Researcher: The target is a phosphoribosyltransferase from Halomonadaceae, possibly one domain of it: MFKHRELFENRRQAGRQLAQALSGSSDAPARFDLVLALPRGGVPVAFEVACRLKLPLDVIIVRKIGAPGQPEFGLGAVVDGVRPQVVMTPEIVQIIQPSERYIEAEIERQLREITRRRQVYIGERPPINVSGRRVLLVDDGIATGSTAKAAARALQQARAATITLAVPVAPQPALEELASEVDEVICLATPEPFIAVGMHYQDFTQTSDNEVIGLLKANRDAQSE

The starting minibinder is: MSRREVLSDEDDPRRARILIFGGYLFVEYIDEDGIVRIRRLGRADEDASREDVKEVMREFLRSPPLDPYMRRLLERLLRQ

Predicted starting complex, target first:
């Protein structure tokens, strides 16, 4: 029986380690223009990164589109942005053969949910425009990577200049799968065996909406003085 | 997804590898601080020759700016 390793105290502590790894020498040119967190758990990690790098922080909300009656089969996703992006998984779509009406209805439903969630986290503030920007995409870890993959594809469609994915912990195969979707992948630890993201944290208590709101506000306040 | 290793660090293959998968060429390496990094270098066919792979690597190196550690690593791998 192999024992798992608790590598991080909590998400904030993992974020401080990730921030250190992302900091270049004082001579190195800046590599990123903004930090996007996958909510909710990615926000405490990304907050520490954005603080250290002195970058603006926003969330990127991903809403999956499940097959009719079989939500576990992902047909695609709707992803937040100045112009929300729809990303489909053609292989699954060809197998499931969902109606166009079903897909259109799901897109509309997920767009409404994205709007609702943004209002909760940020109010009326628009998303940060990613076009032409060097984007740093952050989560608290990767298990399968389907959410990060959807976000990466949406950022490509929105014409981000570069996309770097950074996470504290993930299995090696998931990192390699995601590497084809982004310009660079950075990961603090690739434990073997990998069981679940939370198994590598001492404290993996669910991140609340109030924590997300507070951290986003703290970053905005630091940016504006 | 088929994964093909084309080159690796002669002294320690785990430290740096050049891989083809998903229609792309990648360098996978551990940086000087022990952090795992995977960088997409360019497009490559699954059956690309070693010389085709080296040409993709050379083209990547012509595109500034690069992390100095990664540049040195790629240059060393090209000389193998």
């Amino acid at each position: 029986m192999f024992k798992h390793r608790e590598l991080f105290e909590n998400r904030r502590q993992a974020g401080r380690q990730l921030a250190q790894a992302l900091s270049g020498s004082s001579d190195a040119p800046a590599r990123f223009d903004l930090v996007l967190a996958l909510p909710r758990g990615g926000v405490p990690v990304a907050f520490e990164v954005a603080c250290r790098l002195k970058l603006p922080l926003d969330v990127i909300i991903v809403r999956k589109i499940g097959a009719p009656g079989q939500p576990e089969f992902g047909l695609g996703a709707v992803v937040d942005g100045v112009r929300p992006q729809v990303v489909m998984t053609p292989e699954i779509v060809q197998i499931i053969q969902p109606s166009e009406r079903y897909i259109e209805a799901e897109i509309e439903r997920q767009l409404r949910e994205i709007t609702r969630r943004r209002q909760v986290y940020i109010g009326e503030r628009p998303p940060i425009n990613v076009s032409g920007r060097r984007v740093l995409l952050v989560d608290d870890g990767i298990a399968t990577g389907s959410t990060a993959k959807a976000a990466a594809r949406a950022l490509q469609q929105a014409r981000a200049a570069t996309i770097t994915l950074a996470v504290p912990v993930a299995p090696q195969p998931a990192l390699e799968e995601l590497a084809s979707e982004v310009d660079e992948v950075i990961c603090l630890a690739t434990p073997e065996p990998f069981i679940a993201v939370g198994m590598h944290y001492q404290d993996f208590t669910q991140t609340s909406d109030n924590e997300v709101i507070g951290l986003l506000k703290a970053n905005r306040d630091a940016q504006s003085e | 997804m088929s994964r093909r290793e084309v080159l690796s660090d002669e002294d320690d293959p785990r430290r740096a590898r050049i891989l083809i998968f998903g229609g792309y060429l990648f360098v996978e390496y551990i940086d000087e601080d022990g952090i795992v990094r995977i960088r997409r270098l360019g497009r490559a066919d699954e059956d690309a020759s070693r010389e085709d792979v080296k040409e993709v690597m050379r083209e990547f190196l012509r595109s500034p700016p690069l992390d100095p550690y990664m540049r040195r690593l790629l240059e060393r791998l090209l000389r193998q």

Modeller: All structures and binding effects here are predicted rather than measured.

Researcher: Does the binder's R39K replacement improve binding?

Modeller: No; predicted binding is neither better nor worse. Lysine still rests against target E184 but gives up arginine's hydrogen bond to the D183 backbone. It also avoids the positive target R31, so loss and relief may cancel. R39 stays.

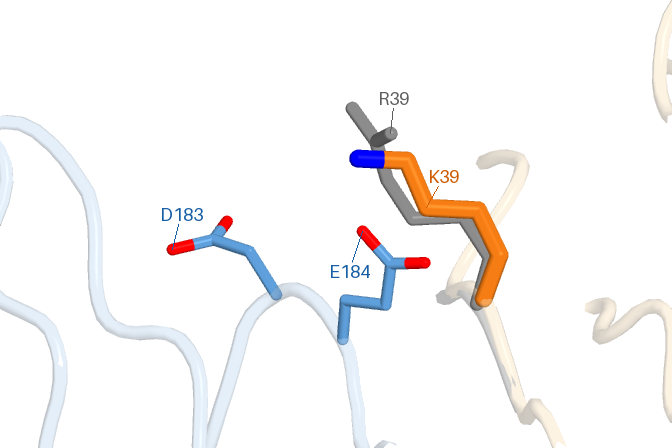
R39K near target D183 and E184, with the old side chain gray, the new one orange and target residues blue. Here and below, any dashes link polar atoms that lie close in one sampled model; some don't hold up in repeat predictions, and the text doesn't count them.

Researcher: Is Y24H with R37L a favourable change?

Modeller: No, it is predicted to be unfavourable. Histidine loses tyrosine's faint touch on target S180. Leucine packs against target E184 and I186 but cannot keep arginine's hydrogen bond to the A21 backbone. Either replacement could be responsible, and neither is kept.

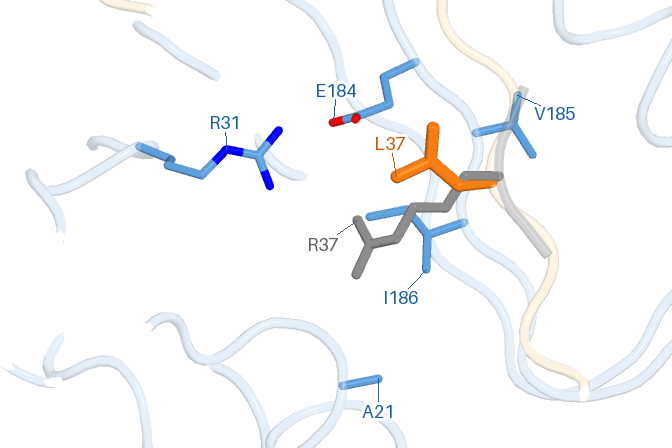
R37L near target A21, R31, E184 and I186.

Researcher: What is the expected outcome of E28Q?

Modeller: Probably diminished binding. Glutamine keeps the hydrogen bond to target Q172 and removes a negative charge beside target E176, so the contacts don't explain the decline. E28 stays.

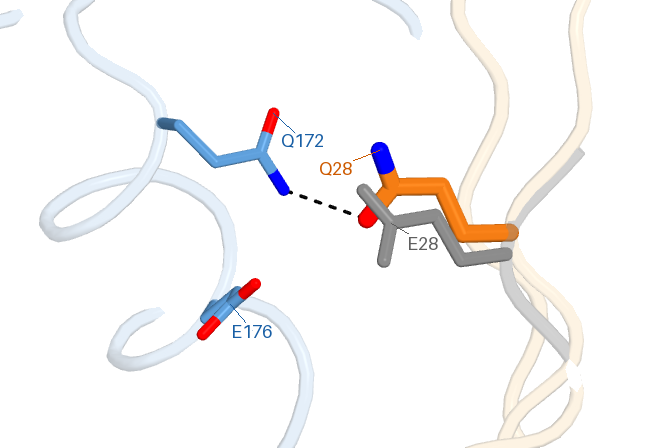
E28Q near target Q172 and E176.

Researcher: Does I35V represent an improvement?

Modeller: Yes, a predicted improvement, and it becomes the baseline. Valine, on the binder's fourth strand, packs against target A21 and L188 just as isoleucine does. With the partners unchanged, I can only infer that the shorter side chain fits more comfortably.

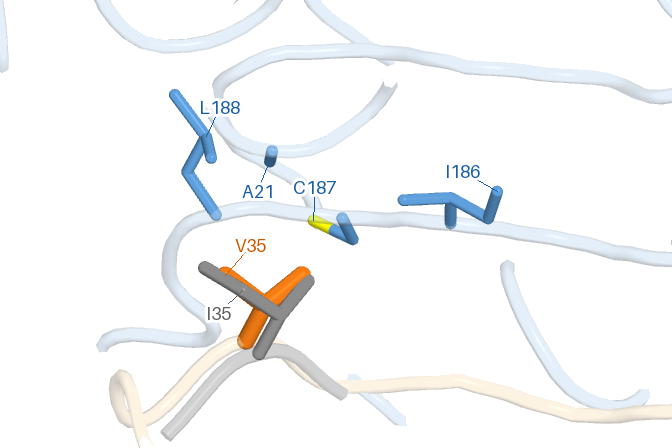
I35V near target A21 and L188.

Researcher: Is R40H favourable?

Modeller: No, it is strongly unfavourable in the prediction. Arginine hydrogen-bonds to the backbone of target S180 and V182, at a helix end, and forms a salt bridge with D183. Histidine touches D183 and keeps the backbone bond to it, but loses those side-chain bonds, probably for lack of reach and charge. R40 stays.

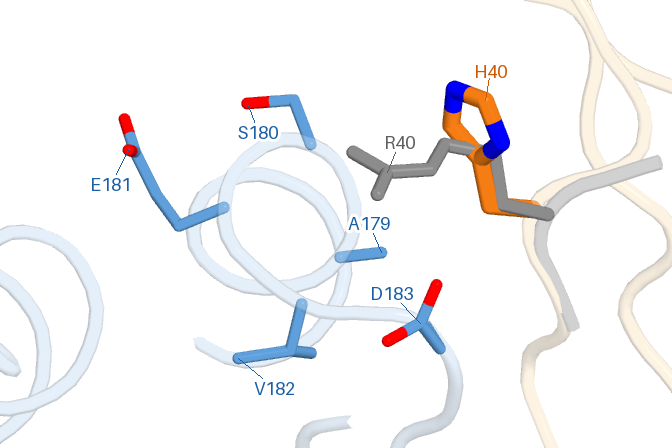
R40H near target S180, V182 and D183.

Researcher: What should we expect from V36T?

Modeller: Probably unchanged binding. Threonine has a similar shape to valine, and the backbone hydrogen bond to target C187 persists. Binder R39 gains a salt bridge with target E184, without evident benefit. The baseline stands.

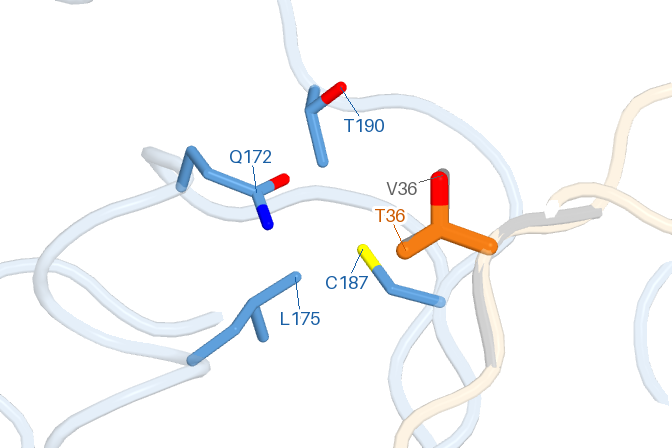
V36T near target C187 and T190.

Researcher: Does L66V improve binding?

Modeller: No; computed binding is about the same. Neither side chain at this binder loop position holds a steady contact with the target, so L66 stays.

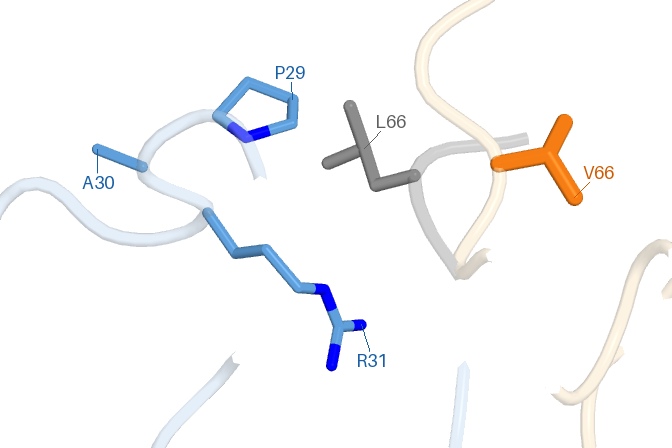
L66V near target P29, A30 and R31.

Researcher: Would R37E be favourable?

Modeller: No, predicted binding is far worse, and the variant has no reliable bound arrangement. Reversing the charge near target R31 might look attractive, but glutamate cannot donate arginine's hydrogen bond to the A21 backbone and might repel target E184. Those explanations are tentative, and R37 stays.

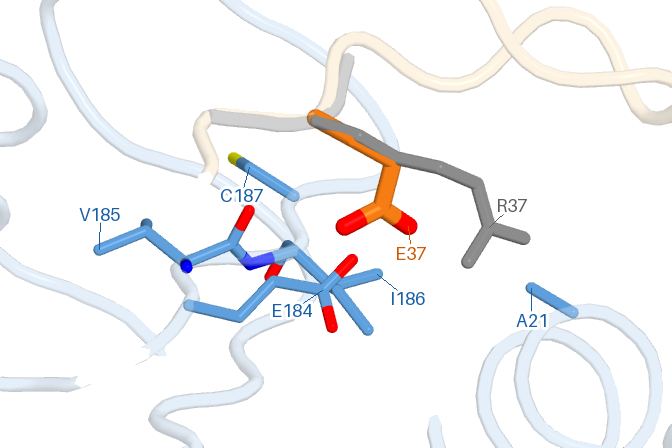
R37E laid onto the baseline's pose, near target A21, E184 and I186.

Researcher: What is the likely outcome of F26Q?

Modeller: Probably unchanged binding. On the binder's third strand, packing against target A179 and S180 gives way to a hydrogen bond to the A179 backbone. Binder R17 gains a salt bridge with target E176, while binder E28 loses its bond to Q172. These trades seem to balance, and the baseline stands.

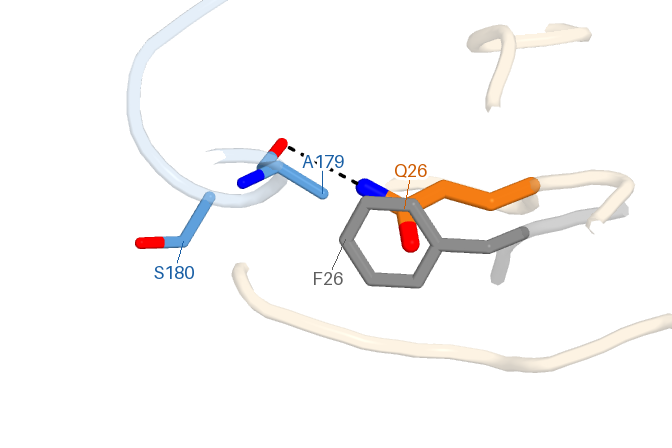
F26Q near target A179 and S180.

Researcher: Is V36T with P65E an improvement?

Modeller: No; it is predicted to be neither better nor worse. Threonine again preserves the backbone bond to target C187, and neither proline nor glutamate at loop position 65 steadily touches the target. Neither replacement is kept.

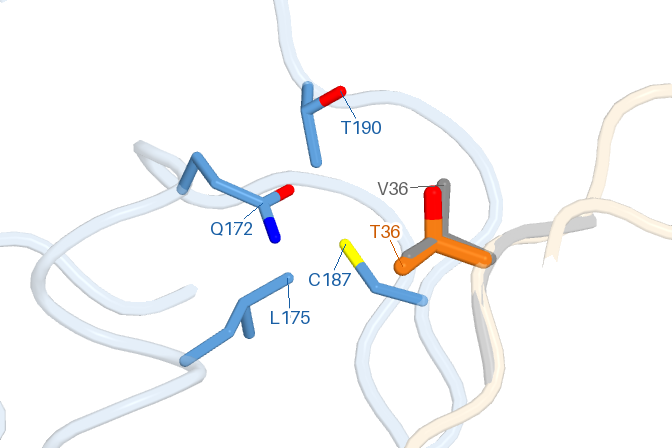
V36T near target C187 and T190, in the variant with P65E.

Researcher: Is F26H with V36T favourable?

Modeller: It is neutral in the prediction. Histidine loses phenylalanine's contact with target S180, but still packs against A179 and adds a hydrogen bond to its backbone. Threonine keeps the bond to target C187. The baseline stands.

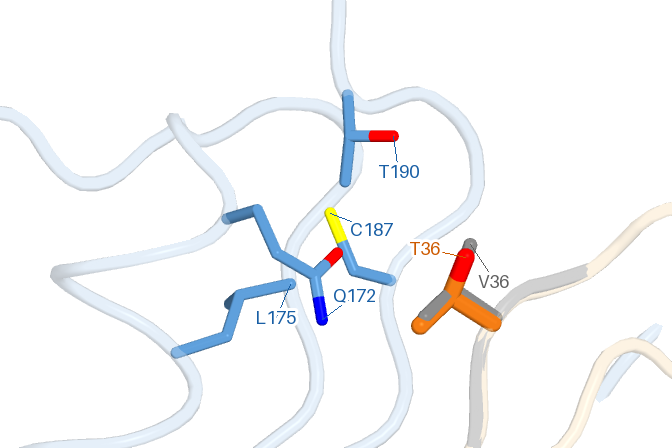
V36T near target C187 and T190, in the variant with F26H.

Researcher: What is expected from V35W with V36W?

Modeller: Probably greatly diminished binding. W35 still meets target A21 and L188, while W36 keeps the C187 backbone bond and reaches Q172, L175 and V185. But binder I38 loses its packing against target L175 and E176. Two bulky rings plausibly crowd it out of place, and new salt bridges to target E184 don't compensate. Both valines stay.

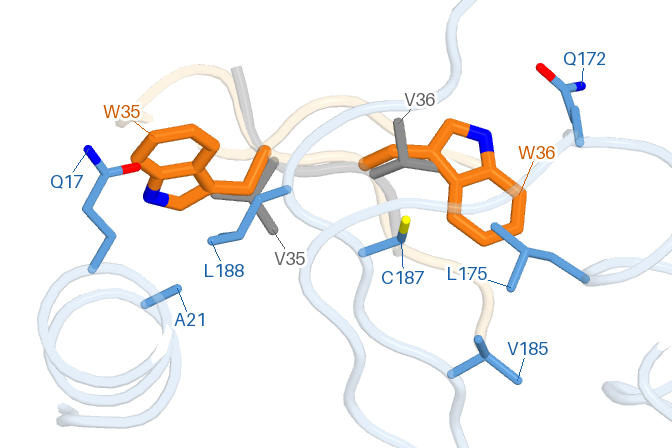
V35W and V36W near target A21, Q172, L175, V185 and L188.

Researcher: Does F26H with V27L improve binding?

Modeller: Yes, a predicted improvement, and both enter the baseline. Histidine packs against target A179 and gives up S180, which binder Y24 now packs against; binder R40 adds contact with target V182. Position 27 has no steady target contact before or after. Since F26H is neutral alongside V36T, leucine may help seat the binder's sheet, but no variant isolates it.

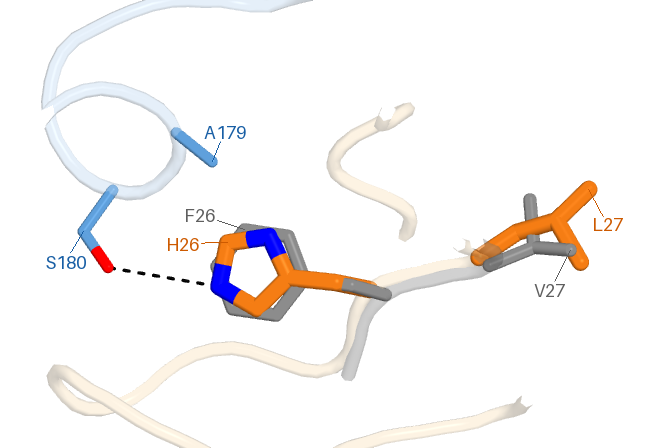
F26H and V27L near target A179 and S180.

Researcher: Is G34V a favourable change?

Modeller: No, it is computed to be unfavourable. Valine, like glycine, only grazes target L188, and binder V36 loses its contact with target T190. Glycine may permit a backbone shape that branched valine resists, so G34 stays.

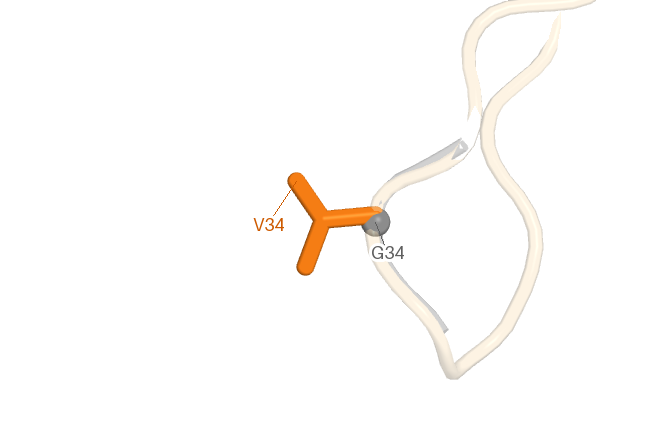
G34V, with no target residue close enough to be drawn.

Researcher: What is the expected outcome of V36T on this baseline?

Modeller: Probably unchanged binding. The backbone bond to target C187 survives while valine's packing against T190 disappears, suggesting that this side-chain contact matters little. V36 stays.

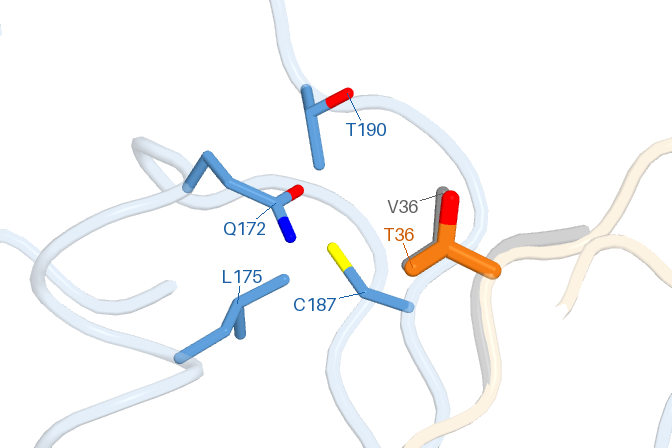
V36T near target L175, C187 and T190.

Researcher: Does Y24I with I38V represent an improvement?

Modeller: No, a predicted regression. I24 still packs against target S180. V38 keeps its contact with target A179 and the backbone bond to V185, but no longer reaches L175 or E176. Binder R39 and R40 also lose their hydrogen bond and salt bridge, respectively, to target D183. Shortening position 38 is a plausible cause, though the replacements come together. Neither is kept.

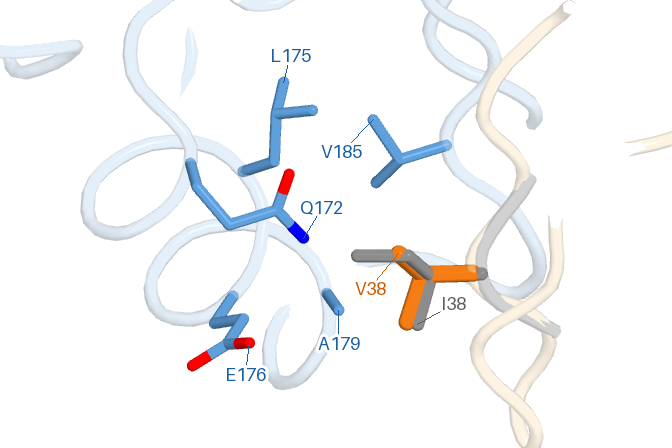
I38V near target L175, E176, A179 and V185.

Researcher: Which design is best overall?

Modeller: The one carrying F26H, V27L and I35V, with a confidently modelled interface and predicted binding far better than at the start: MSRREVLSDEDDPRRARILIFGGYLHLEYIDEDGVVRIRRLGRADEDASREDVKEVMREFLRSPPLDPYMRRLLERLLRQ

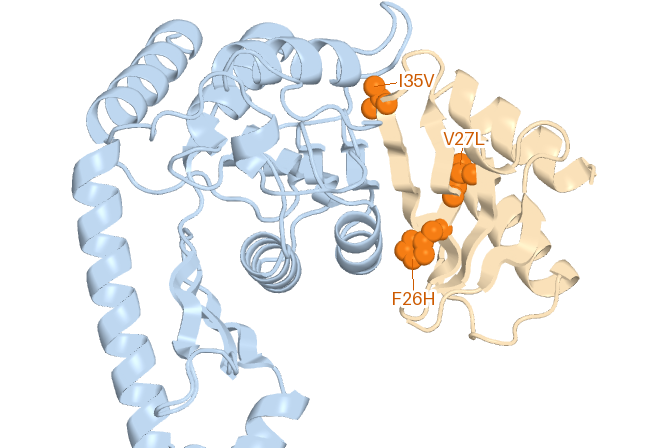
The final complex, with the target pale blue, the binder pale orange and side chains that differ from the start as orange spheres.

Researcher: What does this target want from a binder?

Modeller: The predictions favour a strand that pairs, through the backbone of binder positions 36, 38 and 40, with target C187, V185 and D183. Along it they favour a small hydrophobic residue at 35 against target A21 and L188, valine or threonine at 36, and probably isoleucine at 38 to reach the helix bearing L175, E176 and A179. Arginine suits 37 and 40, where it bonds to the target's backbone and, at 40, to the charge of D183. Position 39 also accepts lysine.

On the neighbouring strand, they favour glutamate at 28 facing target Q172, and histidine at 26 together with leucine at 27. They argue against paired bulky rings at 35 and 36, a negative charge at 37, histidine at 40 and valine in place of glycine at 34.